# Mutating a helical minibinder against a Gp84 C-terminal domain-containing protein

The target was a bacteriophage phiJL001 Gp84 C-terminal domain-containing protein from Alphaproteobacteria, or possibly one domain of it. Its site combined a set of strands with a neighbouring helical stretch bearing nonpolar and basic side chains.

Target sequence: MTFAAHEESRFRGEPVDLYLFRYGSAANAFFAYTDAERAITVGGIQYEPTTIKRGNFQSSGTLDKQTLTVNTPINTGISNLFRVYPPGQVVSLVIRQGHANDDDNQFLVIWSGRVLSCERDGSEAALSCESSATSMKRSMLRRNYQLSCPHVLYGPECRANKLAATSQHQIISLTGTRVTLQDGWSGSTPPAKYVGGMIEWSVGGNKEQRTILNVYDDKTLSLAGPTTGLIAGQQIDVIKGCNHFWTFNSDGTTNEAQTDCISVHNNANNYGGDPWIPTENPINKNPFN

The binder had 63 residues, forming two helices joined by a loop.

Starting sequence: SILMDQIKMVMEEMIFEMRQVIIEIKNDEDGGGKEENMKLMRRMLLYLYHKHMNRIRQIIKNH

Folding the sequences together gives this model.
């Protein structure tokens, strides 16, 4: 980059672009660049001067899947991110534009999307980017964006209170891998909420644990594995399960009763799926008929 | 303040993305019927709303 290029960008009215790449879930997981000759701070983010360029993009008019190409020096953080440690999460890009020496110092969003790939060629990296609208339309037409919680129940990410979810009950009868408890054993908790939970007992001082695969007739627990050391009349610990799913009513509102993370564990803040789906209460009431 | 500026930036991103969704769906001649396109648009707009509102909630919590 030469002083001539920097001096040209110093004239009033020259457009200045800000590039914000976000990766990962941490608040500081970003790279921020500008094609201005000096660093610019907006919204508490400092954009560093970089030889970064983009192609032109057209607003609407076609439904073609136009990608935006962004070129950076090969040694930038964003370029290196795709070389050594491909991100496990989507890398987003937001481009804002303002003007040098504008008294308003206003930067407006002109493009938003995600980075699809990075092609490295000599001293440059070429990032192929796709708009948010195109990416999201494809995902929603597939019906295959993730709604389920990937956390291990009661594990370090889930952090549901296992002790609070545990109660003791007596075995009435036992057949194979099925254990029958007394009528009404689950109290106010529907017995089906124990599916995916477990029972625990001791054999010779050692703790045994089996996952509950199903509940039949409101009182018969089907277990994942042998019932070593269990006998009728024995007291066992029975621990509530989780369906790992955020359930919605037909009107798009949350069905709390069928969202076990909420109704069973009061643990919504630790839910690890993507529960966001359209609701009946959109931001814009006068849309786009 | 820095907090308000961060919230403003997220709101600006959300509004821009919503506008792009509207443009994308209105120009989709390959889509299903008009009713199906409107359902799709509503789902996309509400998804964007909840996504960015969660970002704002997180910004407020971290302040």

All structures and effects on binding described here came from computational prediction, not from experiments. Each step mutated the working design, the best binder up to that point, and was compared with it.

## 1. D5E and Y47Q

D5E and Y47Q were predicted to strengthen binding. In the binder's first helix, E5 formed a hydrogen bond to the backbone of target G43, which the shorter aspartate had only grazed. In the second helix, Q47 kept the tyrosine's contact with target M140 but lost M136. Glutamate's reach may have helped, although the binder also moved and neither mutation was tested alone. Both entered the working design.

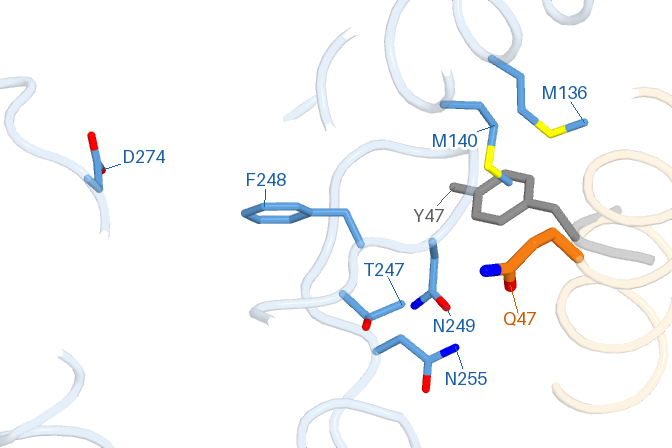
Y47Q near target M136 and M140, with the old side chain gray, the new one orange and target residues blue. Throughout, dashed lines are the polar contacts of just the one model drawn; the discussion ignores those that don't recur across predictions.

## 2. E13F and M44F

With E13F and M44F, predicted binding was much weaker. Binder E13 had formed a salt bridge with target R96, and binder M44 had rested against target M136 and K137. The variant could not be placed reliably. Phenylalanine cannot replace a charge pair and is stiffer than methionine, so either mutation could have been responsible.

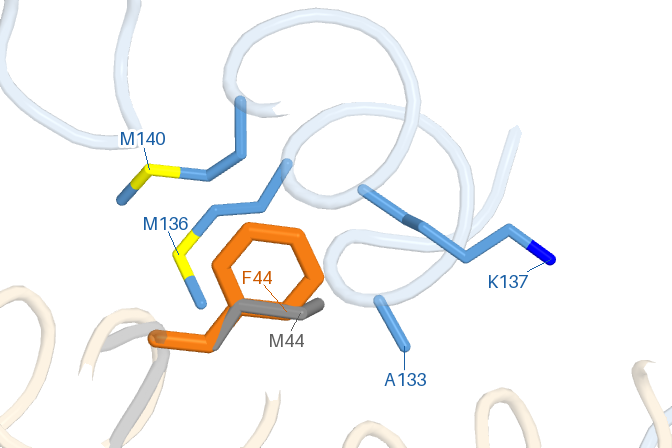
M44F overlaid on the earlier pose, near target M136, K137 and M140.

## 3. E5D, I23E, Q47Y and K51F

Predicted binding was weaker after E5D, I23E, Q47Y and K51F. Binder Y47 regained target M136, while E23 and F51 found no stable partners. The hydrogen bond to target G43 disappeared, as did a salt bridge between binder E24 and target K137. These losses may have contributed together.

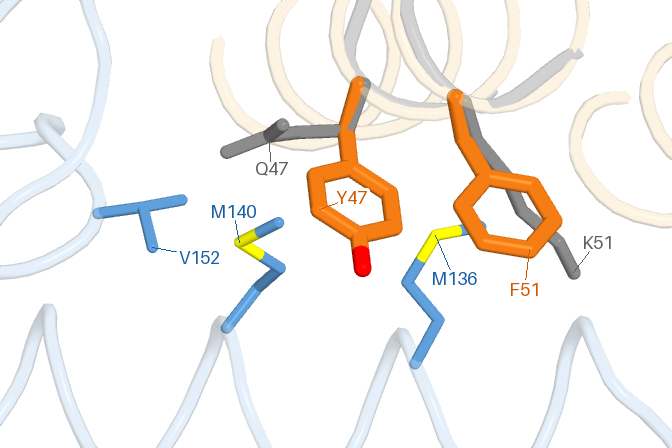
Q47Y and K51F near target M136 and M140, with the old binder overlaid on the new pose.

## 4. E5A, E24Y, L40M and R43G

The combination of E5A, E24Y, L40M and R43G was predicted to weaken binding. Alanine lost the hydrogen bond to target G43, and tyrosine stayed against target A133 and K137 without the salt bridge. Binder M40 kept target M140 but exchanged K137 for L141. The new glycine may also have loosened the binder's second helix.

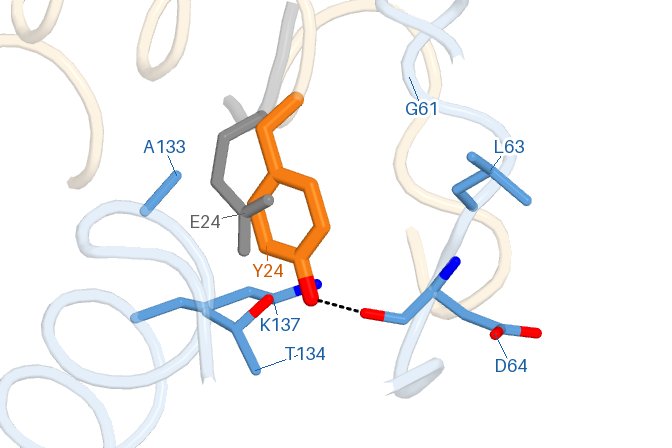
E24Y beside target D64, A133 and K137.

## 5. E5D, V10T, K26E and Q47Y

E5D, V10T, K26E and Q47Y left predicted binding about the same and were not kept. Binder positions 10 and 26 lay outside the interface. The hydrogen bond to target G43 was lost, but binder Y47 now met target M136, D274 and W276 and hydrogen-bonded to D274. That may have compensated for reversing both mutations of step 1.

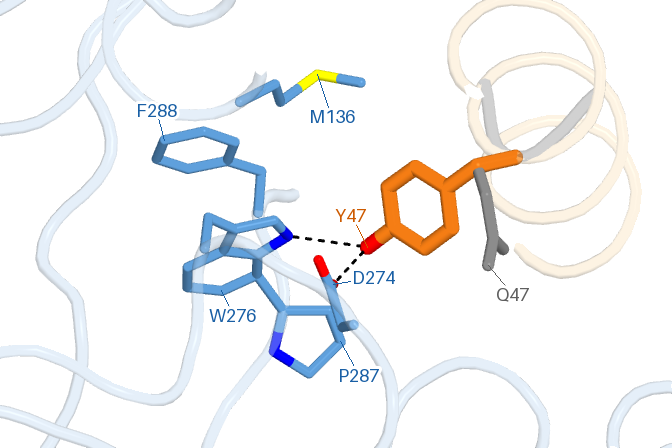
Q47Y near target M136, D274 and W276, with the old binder overlaid on the new pose.

## 6. M9L, I25K, M44G and K51I

M9L, I25K, M44G and K51I made predicted binding much weaker. Binder L9 preserved the contacts with target V42 and R96, and I51 only brushed target M136. Binder K25 lost the isoleucine's contact with target K137, and glycine removed a side chain that had covered target M136 and K137. Lost nonpolar packing against the target helix was a plausible cause, though binder E24 also lost its salt bridge.

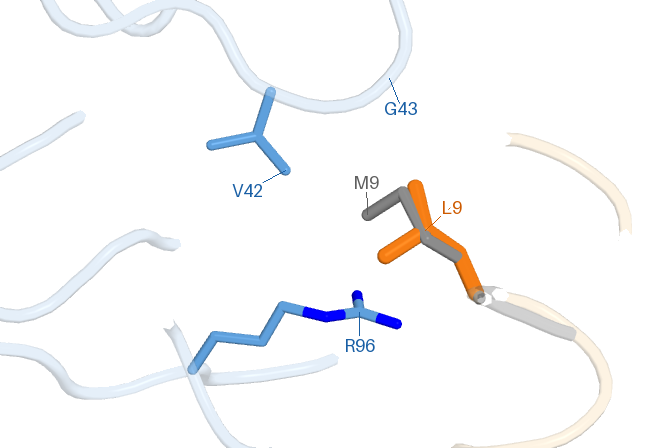
M9L near target V42, G43 and R96, with the old binder overlaid on the new pose.

## 7. E24Y and K51E

Pairing E24Y with K51E gave weaker predicted binding. Binder Y24 added contact with target T134 but could not form a salt bridge with K137. Binder position 51, previously without a stable partner, now placed a negative charge near target D274. Both changes plausibly worsened the charge match.

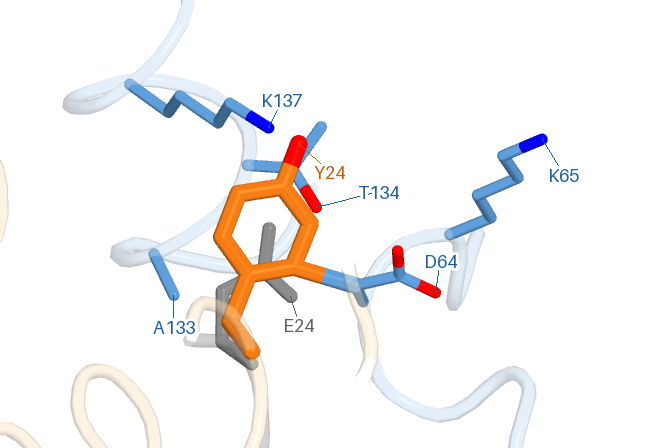
E24Y beside target A133, T134 and K137.

## 8. I2K, I23K, K34D and Q47Y

For I2K, I23K, K34D and Q47Y, predicted binding was weaker. The new lysines lost the isoleucines' marginal contacts with target G44 and G61, and D34 in the binder's loop remained unengaged. Binder Y47 lay against target M136 and M140. The binder shifted, but these contacts did not clearly explain the result.

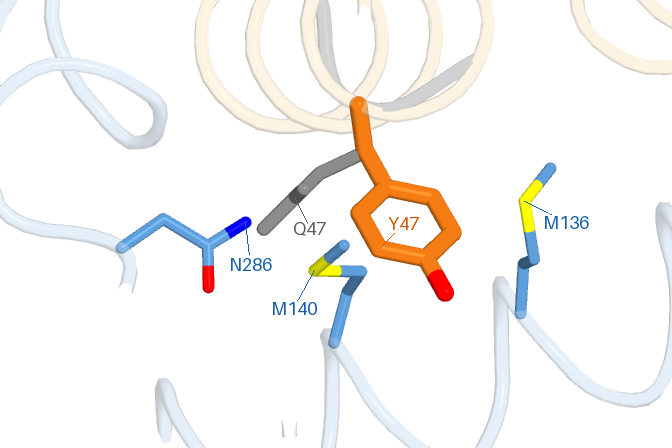
Q47Y near target M136 and M140, with the old binder overlaid on the new pose.

## 9. I23L and E24A

I23L and E24A were predicted to weaken binding. Leucine gave up only a glancing contact with target G61. Alanine lost both packing and charge pairing with target K137 and scarcely reached A133, suggesting that it was too small for binder position 24.

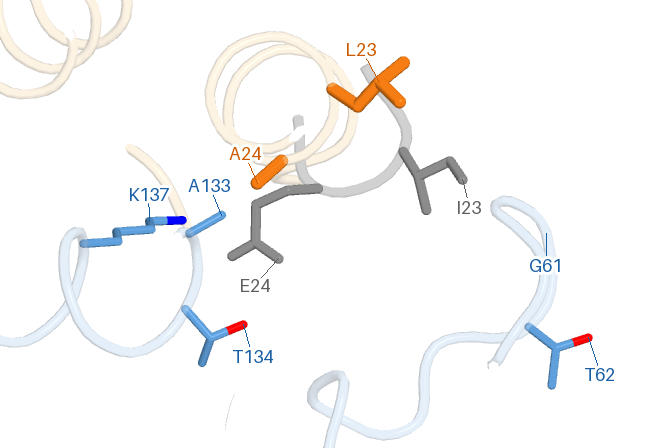
E24A and I23L near target G61, A133 and K137.

## 10. E5M, F16Y, E17A and I23L

Predicted binding became much weaker with E5M, F16Y, E17A and I23L. Binder F16 had lain across target strand residues V109 to S112, and binder E17 had hydrogen-bonded to S112. No dependable arrangement emerged for the variant. Tyrosine's added hydroxyl or the missing glutamate may have disrupted this patch, but the four mutations were not separated.

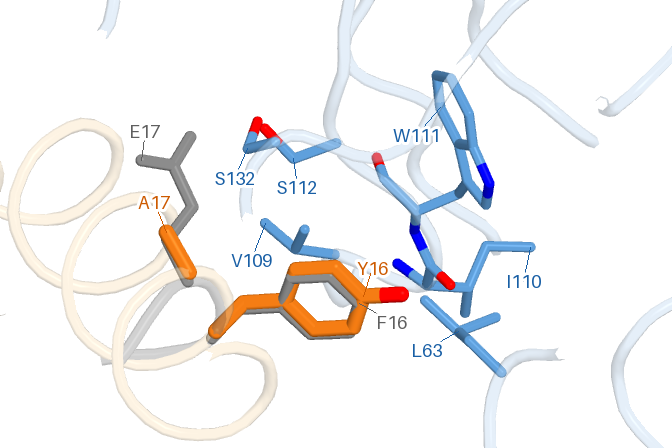
F16Y and E17A overlaid on the earlier pose, near target V109, I110, W111 and S112.

## 11. I2K, E5D, E24L and M38E

Introducing I2K, E5D, E24L and M38E weakened predicted binding. Binder L24 contacted target D64, A133 and K137 without a salt bridge, while E38 stayed off the interface. Near the binder's N-terminus, K2 lost a faint contact with target G44, D5 lacked the hydrogen bond to G43, and binder M9 left target V42. That end of the helix may have been less well anchored.

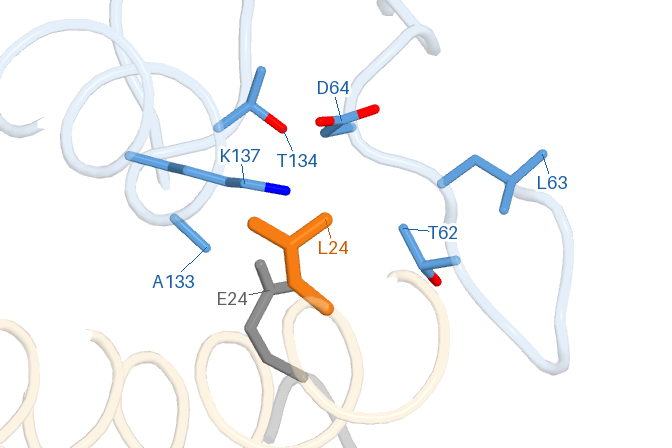
E24L beside target D64, A133 and K137.

## 12. E24L and Q47Y

Predicted binding was essentially unchanged by E24L and Q47Y, and neither was adopted. Binder L24 again met target D64, A133 and K137, while Y47 contacted target M136, M140 and Y145. The salt bridge from position 24 was thus dispensable here, perhaps because broader packing offset its loss.

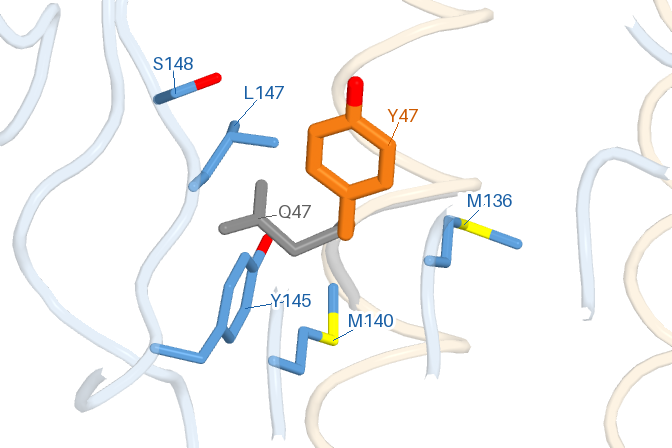
Q47Y near target M136, M140 and Y145, with the old binder overlaid on the new pose.

## 13. E5Y, K8M, V21I and R43K

Together, E5Y, K8M, V21I and R43K were predicted to weaken binding. Binder Y5 touched target V42 and G43 without the hydrogen bond, and M8 made no lasting contact. Binder I21, like valine, reached only target A133. Since binder K43 gained target M140 and binder E17 gained a hydrogen bond to target S132, the contacts offered no clear explanation.

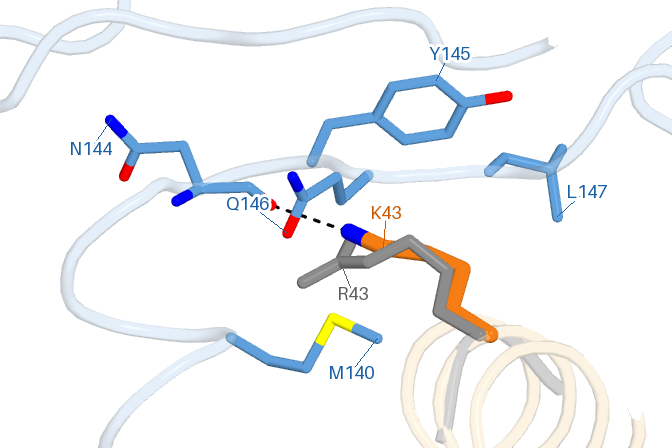
R43K near target M140 and N144, with the old binder overlaid on the new pose.

## 14. Q6L, E24Q, L48I and K51R

Q6L, E24Q, L48I and K51R produced much weaker predicted binding. Binder Q24 left target A133 and K137 for L63. Binder I48 retained target M136, while L6 and R51 made only faint contacts. In the shifted complex, binder E5 lost its hydrogen bond and M9 lost target V42, so losses at both ends of the first helix may have added up.

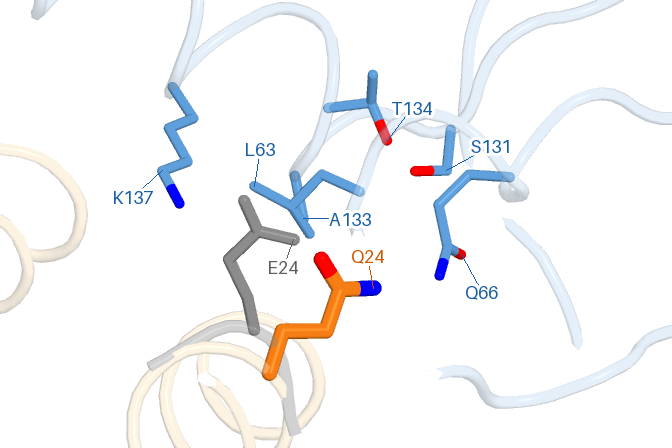
E24Q near target L63, A133 and K137.

## 15. V21F, E24L, G31I and K34E

With V21F, E24L, G31I and K34E, predicted binding was stronger. Where valine had reached only target A133, binder F21 also covered target M136, K137 and M140. Binder L24 met target D64, A133 and K137. In the binder's loop, I31 gained target L141, while E34 remained free.

The binder shifted, bringing its I25 against target M140 and drawing its Q47 away from that residue. Wider nonpolar coverage of the target helix probably outweighed the lost salt bridge, although no single mutation could be credited. All four entered the working design.

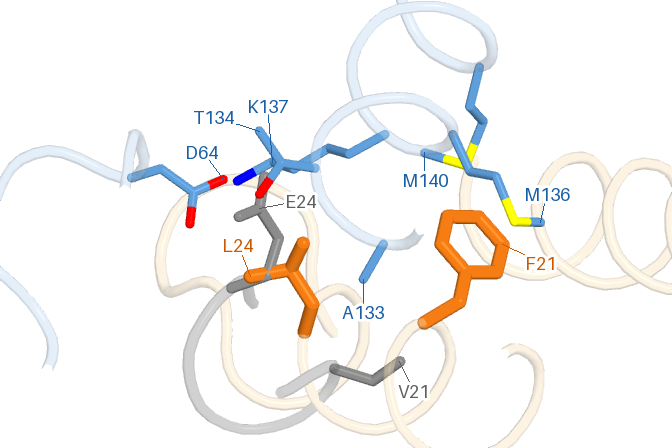
E24L and V21F beside target D64, A133, M136, K137 and M140.

## The final design and what the target favored

The design from step 15 was the best overall, with much stronger predicted binding than the start and a confidently modelled interface. It carried D5E, V21F, E24L, G31I, K34E and Y47Q.

Final sequence: SILMEQIKMVMEEMIFEMRQFIILIKNDEDIGGEEENMKLMRRMLLQLYHKHMNRIRQIIKNH

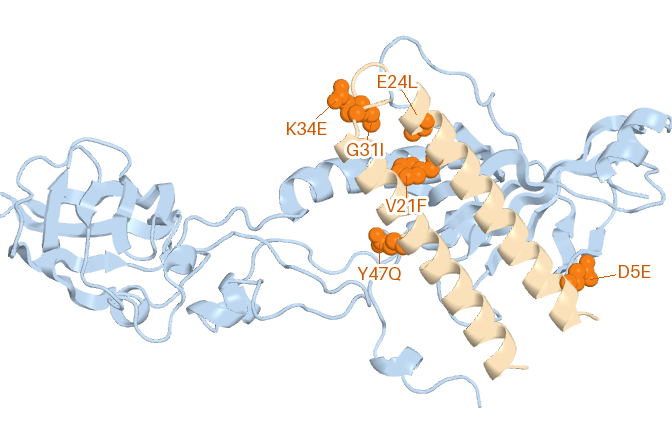
The final complex, with the target pale blue, the binder pale orange and side chains that differ from the start as orange spheres.

Along the target's strands, the predictions favored binders that kept E12 and E13 paired with target R96, M9 beside target V42, F16 across target V109 to S112, and E17 hydrogen-bonded to S112. Glutamate at binder position 5 reached the backbone of target G43, though that bond was not always needed.

Against the target's helix, from A133 to L141, they favored substantial nonpolar side chains: binder F21, L24, I25, I31, L40, M44 and L48. Polar contacts bordered this patch, joining binder D28 to target K137 and binder Q47 to target R143. Depending on the accompanying mutations, position 24 accepted glutamate or leucine, and position 47 glutamine or tyrosine.

The predictions disfavored variants that altered binder E13, F16 or E17, replaced M44 with glycine or phenylalanine, placed alanine, glutamine or tyrosine at 24, or introduced lysine at 25 or glutamate at 51. Each of these mutations came with others, so its individual cost remained an inference.